The starting design was a 79-residue minibinder, modelled against an ATP-binding protein from bacteria; the target sequence shown may be one domain of it.

Target: MAIKADALKKLIEENLIGASIKIEDTMGDGDHYKATIVYAGFAGKSRVEQHKMVYGALGEIMGGALHALSLETRAE

Starting design: MLSKAQREAFRRIERLKREVKKLPKKERPFTYTKAAYLLFRKYGIDAMYDEETKELEVEMSDKGAKELLKDPNFIEEVL

A model of the two together, with the target as the first chain:
Amino acid sequence: MAIKADALKKLIEENLIGASIKIEDTMGDGDHYKATIVYAGFAGKSRVEQHKMVYGALGEIMGGALHALSLETRAE
Amino acid sequence: MLSKAQREAFRRIERLKREVKKLPKKERPFTYTKAAYLLFRKYGIDAMYDEETKELEVEMSDKGAKELLKDPNFIEEVL
Repeated sequence: MAIKADALKKLIEENLIGASIKIEDTMGDGDHYKATIVYAGFAGKSRVEQHKMVYGALGEIMGGALHALSLETRAE
Repeated sequence: MLSKAQREAFRRIERLKREVKKLPKKERPFTYTKAAYLLFRKYGIDAMYDEETKELEVEMSDKGAKELLKDPNFIEEVL
């Protein structure tokens, strides 16, 4: 069972407070999402570290209900 | 200088990349992102997929390499 875009966005928002998040269903299939995350907390962090902060926010759903996500992160 | 474990683990990463290249191009960013997530969460390996370069970037310690090598199902789990 695939996770809904609204649930994915809410999960990230709950963990990265104040982030601006855009979720795109890039294939129109409710299964493949690109998340673009703009978050001031990324400032001064390497791109790998920014992505790891998102991995932490997603927790175990990356290995289960959500299997098709790509990420873009920016501090501003 | 890479340890023996790191060299073996990087060979497994290269095998993963060969398998991903067999997938449709549209699937590759998602598959690589899942790989980076699993590398971090399961083995403590720093990784990300870079959309601009289309490369899976991996920074792997000897400890992380040894953890990855303990898991024979990594590639299967990603794919």

The binder sat on the target with one helix and the strand region after it. On the helix, Phe30 lay in a patch formed by the target's Met27, His32, Tyr33, Ala68, Leu69 and Ser70. Beside it, Glu27 hydrogen-bonded to His32, and Thr33 hydrogen-bonded to the backbone of Leu69. Further along, Tyr37 and Phe40 met the target's Tyr55. Past the helix, Asp46 and Asp50 formed salt bridges with the target's Lys52 and Arg47, and Met48 rested against Arg47, Val48 and His51.

Nothing here was tested at the bench: the structures and the effects of each swap are all a model's computed output. In each round, swaps were made on the baseline, the best design so far, which was replaced only when the new version was predicted to be better.

The first round combined glutamate 27 to aspartate, alanine 47 to glutamine and glutamate 57 to glutamine. Together they were predicted to be very harmful, so the baseline stood. Glu27 had held His32, the backbone of Ala47 had hydrogen-bonded to Tyr55, and Glu57 had made only slight contact with Val48. The model gave no reliable placement for the new version. Aspartate keeps the negative charge but is shorter, so it may have reached His32 less well.

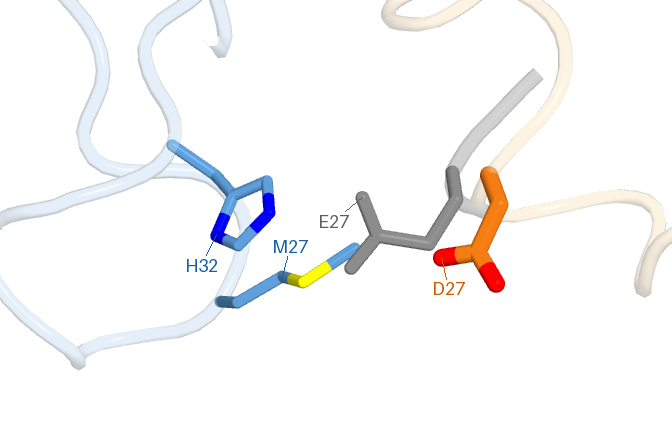
Glutamate 27 to aspartate, with the target's Met27 and His32; the old side chain is gray, the new one orange and the target's residues blue. The close-ups each come from a single predicted structure, whose polar contacts are dashed; the text counts only contacts that most of the models share.

Round two brought threonine 33 to glutamine, tyrosine 37 to glutamine, phenylalanine 40 to leucine and methionine 48 to glutamate. The predicted effect was strongly negative, and the baseline was kept. Thr33 had touched Leu69 and Ser70, Tyr37 had packed against Tyr55 and Met62, Phe40 had covered Lys52 and Tyr55, and Met48 had met Arg47, Val48 and His51. The new pose was too uncertain to read. Losing two aromatic rings near Tyr55 probably mattered, though the four swaps cannot be separated.

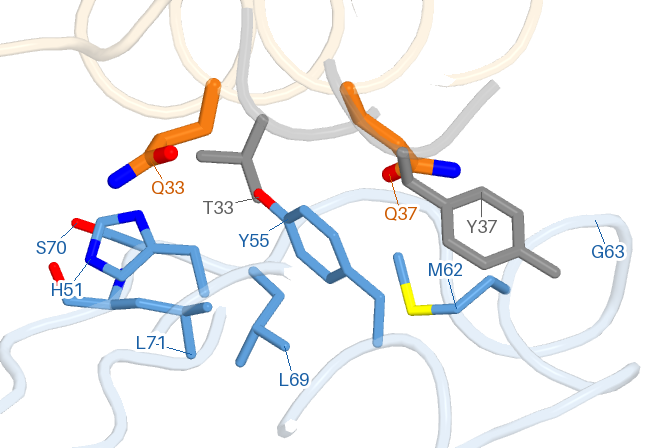
Threonine 33 and tyrosine 37, both to glutamine, near the target's Tyr55, Met62, Leu69 and Ser70.

The third round paired tyrosine 37 to glutamate with methionine 48 to asparagine. The pair was expected to hurt badly, leaving the baseline unchanged. Glu37 still touched Tyr55 and Met62 but lost the hydrogen bond to the backbone of Gly59, while Asn48 kept all three of its neighbors. Elsewhere, Phe40 and the backbone of Ala47 let go of Tyr55, and Asp46 no longer packed against Lys52. A likely factor is that glutamate put a charge where an aromatic ring had met largely nonpolar surface.

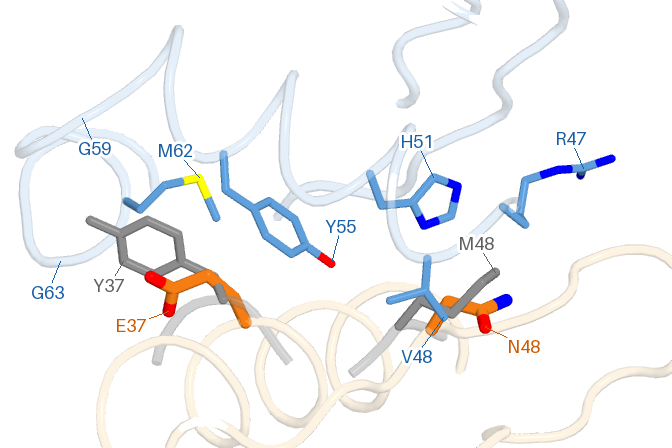
Tyrosine 37 to glutamate and methionine 48 to asparagine, with the target's Arg47, Val48, His51, Tyr55 and Met62.

Next came phenylalanine 30 to isoleucine, tyrosine 37 to tryptophan, phenylalanine 40 to aspartate and aspartate 46 to glycine. The modelled interaction became much weaker, and the baseline stayed. Trp37 kept Tyr55, Met62 and the Gly59 hydrogen bond, and added Glu60 and Gly63. Asp40 formed a salt bridge with Lys52, but Gly46 gave one up. Ile30 touched only His67 and Ala68, and Glu27 lost His32. The smaller, non-aromatic side chain at 30 may have filled its patch poorly.

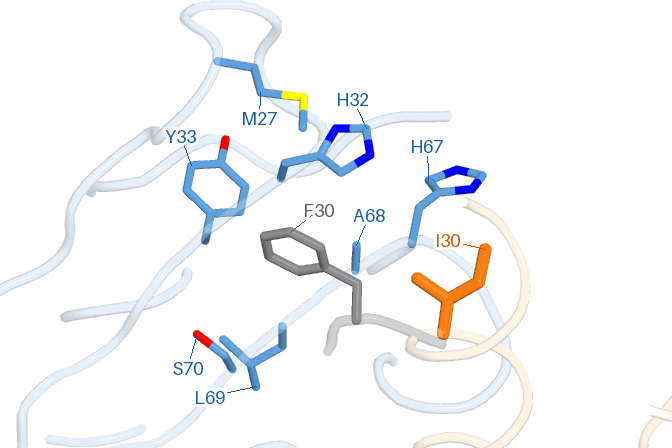
Phenylalanine 30 to isoleucine, with the target's Met27, His32, Tyr33, His67, Ala68, Leu69 and Ser70.

Phenylalanine 30 to isoleucine returned in round five, with lysine 34 to arginine and phenylalanine 40 to glutamine. This set, too, was predicted to bind far worse, so the baseline did not move. Phe30 and Phe40 had been broad contacts, whereas the binder's Lys34 had only skimmed His67. No trustworthy pose emerged to show what replaced them. Two aromatic rings were lost at once, which plausibly cost nonpolar contact.

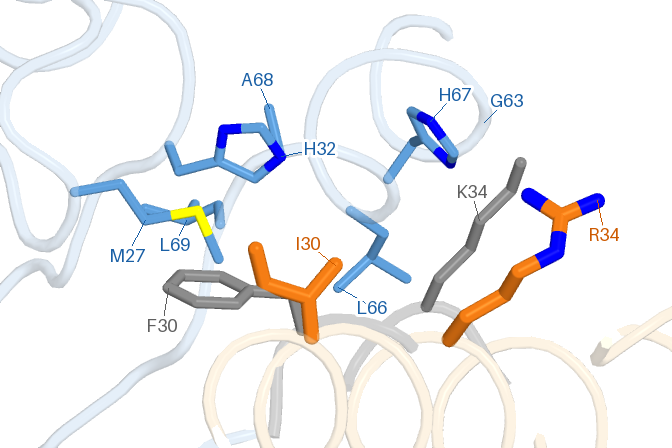
Phenylalanine 30 to isoleucine and lysine 34 to arginine, near the target's Met27, His32, His67, Ala68 and Leu69.

Round six swapped lysine 26 to glutamate, glutamate 27 to aspartate, aspartate 46 to glutamate and glutamate 51 to arginine. The combination was predicted to be severely harmful, and the baseline held. Glu26 still met Met27, and Glu46 preserved the salt bridge with Lys52. Asp27, however, lost His32. Arg51 kept the hydrogen bond to Ser70 but lay close to the target's own Lys34. Those two positive charges would be expected to repel, which may explain part of the loss.

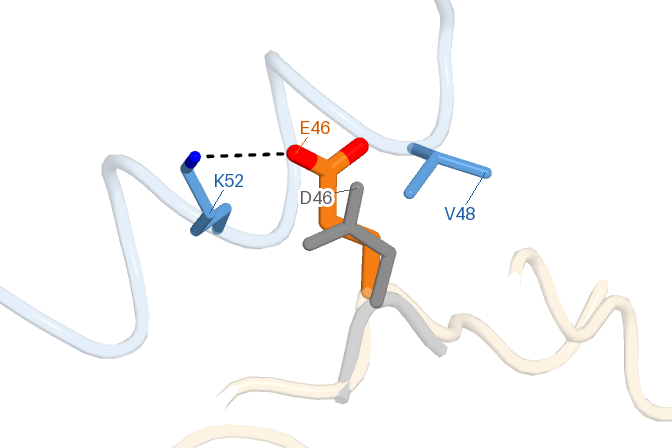
Aspartate 46 to glutamate, with the target's Val48 and Lys52.

The seventh round held glutamate 27 to aspartate, phenylalanine 30 to histidine, alanine 36 to isoleucine and alanine 47 to valine. Its predicted effect was heavily negative; the baseline remained. His30 traded the broad Phe30 patch for packing and hydrogen bonds at His67. Ile36 gained Tyr55 and Met62, but Asp27 lost His32 and the backbone of residue 47 lost its bond to Tyr55. Thr33 moved from Leu69 and Ser70 to Ala68, and Tyr37 left Tyr55 for Glu60 and Gly63. Polar histidine was perhaps a poor stand-in for phenylalanine in that patch.

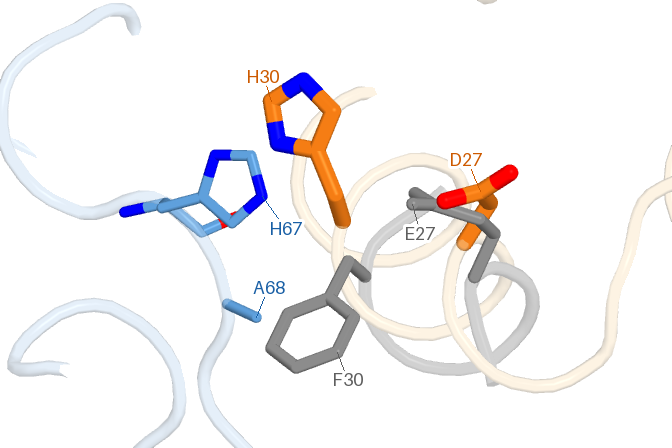
Phenylalanine 30 to histidine and glutamate 27 to aspartate, with the old binder laid onto the new pose beside the target's His67 and Ala68.

Round eight joined tyrosine 37 to valine with glutamate 51 to aspartate. The pair was predicted to be harmless, with binding about the same, so neither swap was carried forward. Val37 still packed against Tyr55 and Met62 without the hydrogen bond to Gly59. Asp51 lost Ser70, and Phe30 lost Tyr33. Valine is smaller than tyrosine but still nonpolar, which may be why it was tolerated.

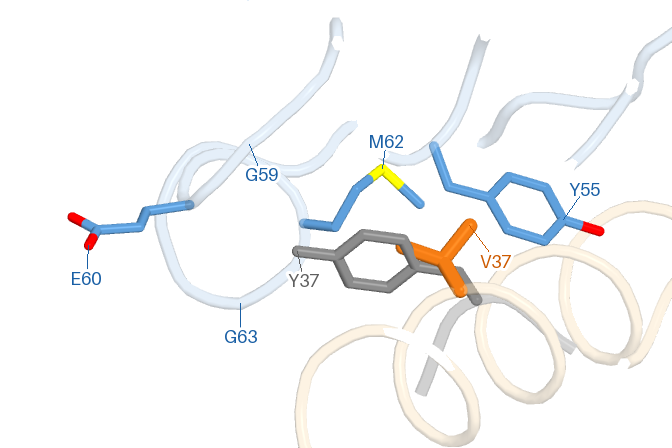
Tyrosine 37 to valine, with the target's Tyr55, Gly59, Glu60, Met62 and Gly63.

The ninth round changed phenylalanine 30 to histidine, lysine 34 to arginine, methionine 48 to glutamate and glutamate 51 to proline. The swaps were expected to hurt a great deal, and the baseline carried on. Phe30 had filled its patch, Met48 had lain on Arg47, Val48 and His51, and Glu51 had hydrogen-bonded to Ser70. The model could not place the altered binder with confidence. Proline's side chain cannot form that last bond, one possible contribution among four.

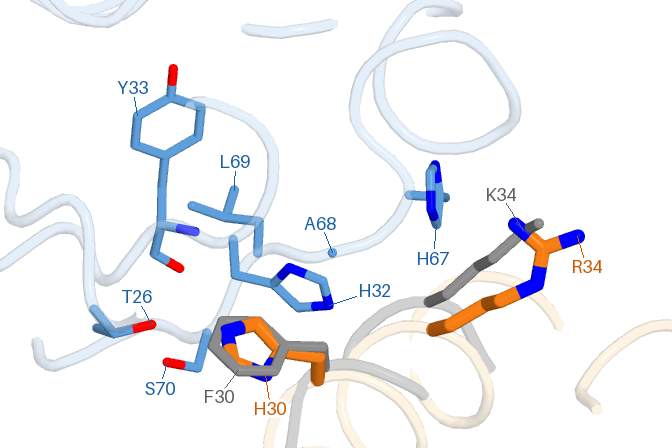
Phenylalanine 30 to histidine and lysine 34 to arginine, with the target's His32, Tyr33, His67, Ala68, Leu69 and Ser70.

Only threonine 33 to isoleucine and aspartate 46 to phenylalanine made up round ten. They were predicted to bind much worse together, and the baseline was retained. Thr33 had hydrogen-bonded to the backbone of Leu69, and Asp46 had formed a salt bridge with Lys52. The resulting pose was not dependable. Neither new side chain can make the polar contact it replaced, a reasonable suspect for the loss.

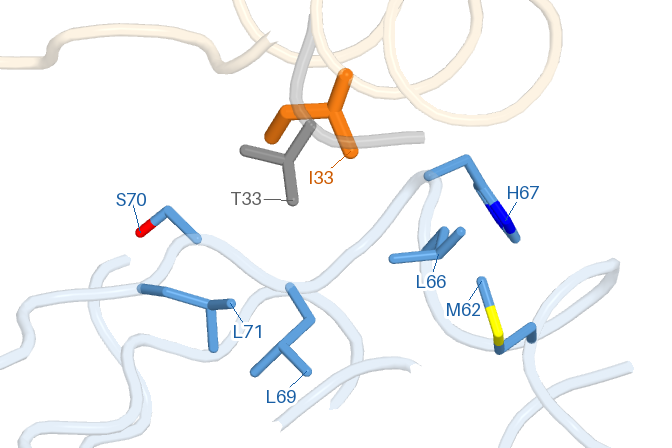
Threonine 33 to isoleucine, near the target's Met62, His67, Leu69 and Ser70.

Round eleven took lysine 34 to glutamate, tyrosine 37 to glutamate, arginine 41 to glutamate and glutamate 51 to phenylalanine. The predicted effect was very damaging, so the baseline was untouched. Tyr37 and Glu51 had made firm contacts, while the binder's Lys34 and Arg41 had only brushed the target, at His67 and at Gly56 and Gly59. The model offered no clear new arrangement. Three new negative charges on one helix face, near the target's Glu60, may have been unfavorable.

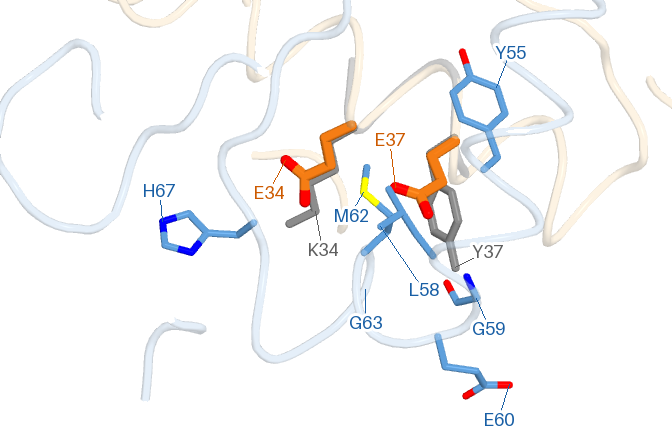
Lysine 34 and tyrosine 37, both to glutamate, laid onto the earlier design's pose near the target's Tyr55, Glu60, Met62 and His67.

In round twelve, tyrosine 37 to phenylalanine accompanied glutamate 51 to aspartate. The modelled interaction was essentially unchanged, and the baseline kept its original residues. Phe37 still packed on Tyr55 and Met62, though the bond to Gly59 was gone. Asp51 lost Ser70 and only grazed the target's Lys34. The retained aromatic ring probably preserved most of what Tyr37 had contributed.

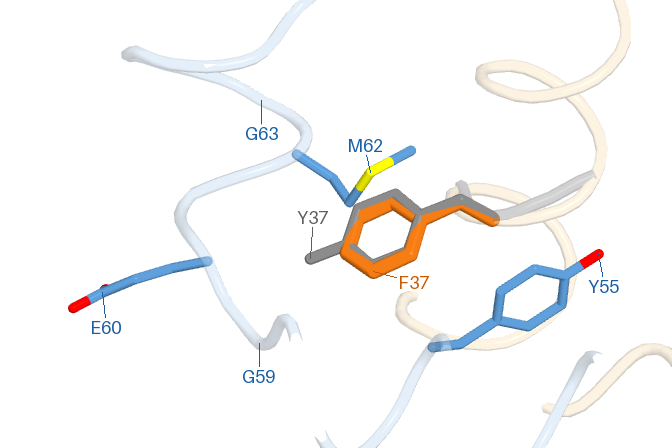
Tyrosine 37 to phenylalanine, with the target's Tyr55, Gly59, Glu60, Met62 and Gly63.

Round thirteen gathered threonine 33 to isoleucine, tyrosine 37 to histidine, tyrosine 49 to tryptophan and glutamate 52 to proline. As a group they were predicted to be highly harmful, and the baseline stayed in place. Thr33 and Tyr37 had both hydrogen-bonded to the target's backbone; Tyr49 had barely met His51, and Glu52 had no lasting contact. The new pose was too unsure to interpret. Isoleucine's inability to replace threonine's hydrogen bond is one plausible reason.

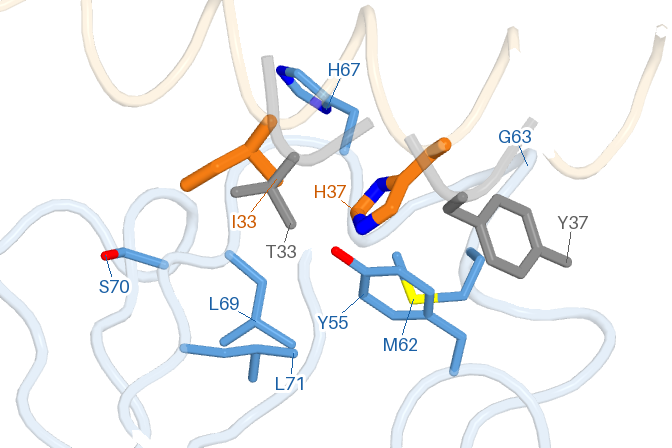
Threonine 33 to isoleucine and tyrosine 37 to histidine, near the target's Tyr55, Met62, Leu69 and Ser70.

The fourteenth round put together lysine 26 to tyrosine and phenylalanine 40 to tyrosine. The pair was predicted to be helpful, a plain gain, and both swaps entered the baseline. Tyr26 still packed on Met27, and Tyr40 still covered Lys52 and Tyr55. The contact pattern was the same as before, so it does not explain the gain. At 40, tyrosine did keep the aromatic ring.

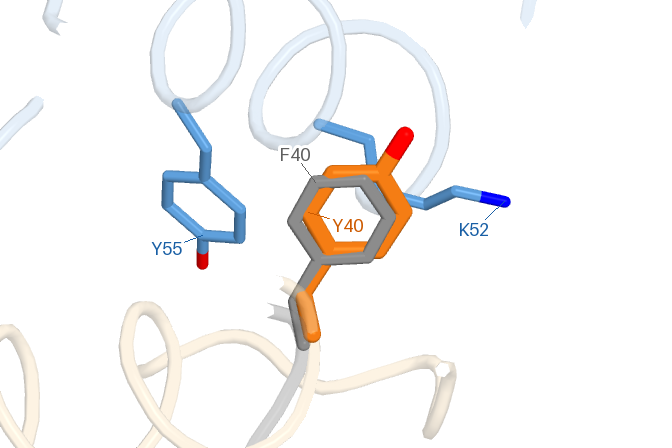
Phenylalanine 40 to tyrosine, with the target's Lys52 and Tyr55.

Round fifteen consisted of leucine 16 to phenylalanine, leucine 38 to methionine and aspartate 71 to asparagine. Binding was predicted to be better again, and all three joined the baseline. None of these positions had a steady contact with the target, before or after, so the interface offers no explanation.

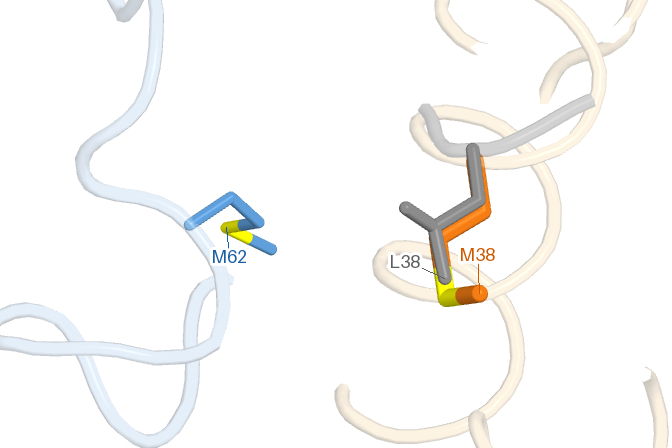
Leucine 38 to methionine, with the target's Met62.

Round sixteen featured methionine 1 to glycine, threonine 31 to alanine, methionine 38 to tyrosine and lysine 54 to glutamate. The modelled interaction grew plainly stronger, and all four were adopted. Tyr38 came into slight contact with Met62 and Gly63, while the other three changed residues stayed clear of the target. Nearby, the binder's Lys34 now packed on Met62, and Glu51 formed a salt bridge with the target's Lys34. That pairing of opposite charges may have helped, but no single swap can be credited.

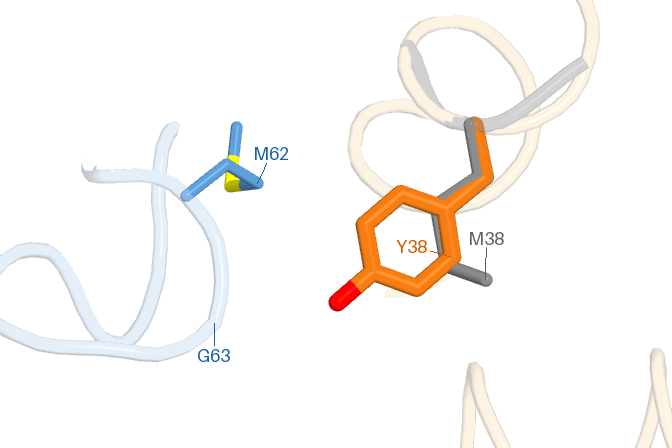
Methionine 38 to tyrosine, with the target's Met62 and Gly63.

The version from round sixteen was the best overall, and was predicted to bind far better than the starting design.

Final design: GLSKAQREAFRRIERFKREVKKLPKYERPFAYTKAAYYLYRKYGIDAMYDEETEELEVEMSDKGAKELLKNPNFIEEVL

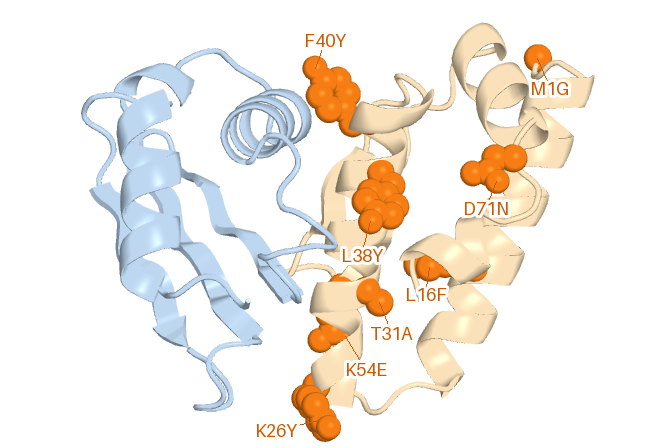
The whole final complex, with the target pale blue, the binder pale orange and the side chains that differ from the start shown as orange spheres.

Taken together, the predictions favored a binder helix that set a large aromatic side chain at 30 against His32, Ala68, Leu69 and Ser70. Isoleucine and histidine there appeared only in rounds that fared far worse, though always in company. Next to it, glutamate at 27 suited His32 and threonine at 33 suited the backbone of Leu69; every set that changed either was predicted to be harmful. Position 37 wanted a nonpolar or aromatic side chain facing Tyr55 and Met62. Phenylalanine and valine there were tolerated alongside a change at 51, so the hydrogen bond to Gly59 seemed dispensable, while glutamate, glutamine and histidine occurred only in losing sets. Position 40 favored an aromatic ring over Lys52 and Tyr55, with tyrosine part of a helpful pair.

Beyond the helix, the target's positive side chains called for negative partners: Asp46 for Lys52, Asp50 for Arg47 and Glu51 for Lys34. Asp50 was never varied, and shortening Glu51 to aspartate cost little in the two rounds that tried it. Methionine at 48 was the safer choice beside Arg47, Val48 and His51, since glutamate and asparagine were seen only in harmful combinations. The things to avoid were positive charge near the target's Lys34, added negative charge near Glu60, and small or polar replacements at 30. Part of the predicted gain came with swaps away from the interface, which the contacts leave unexplained.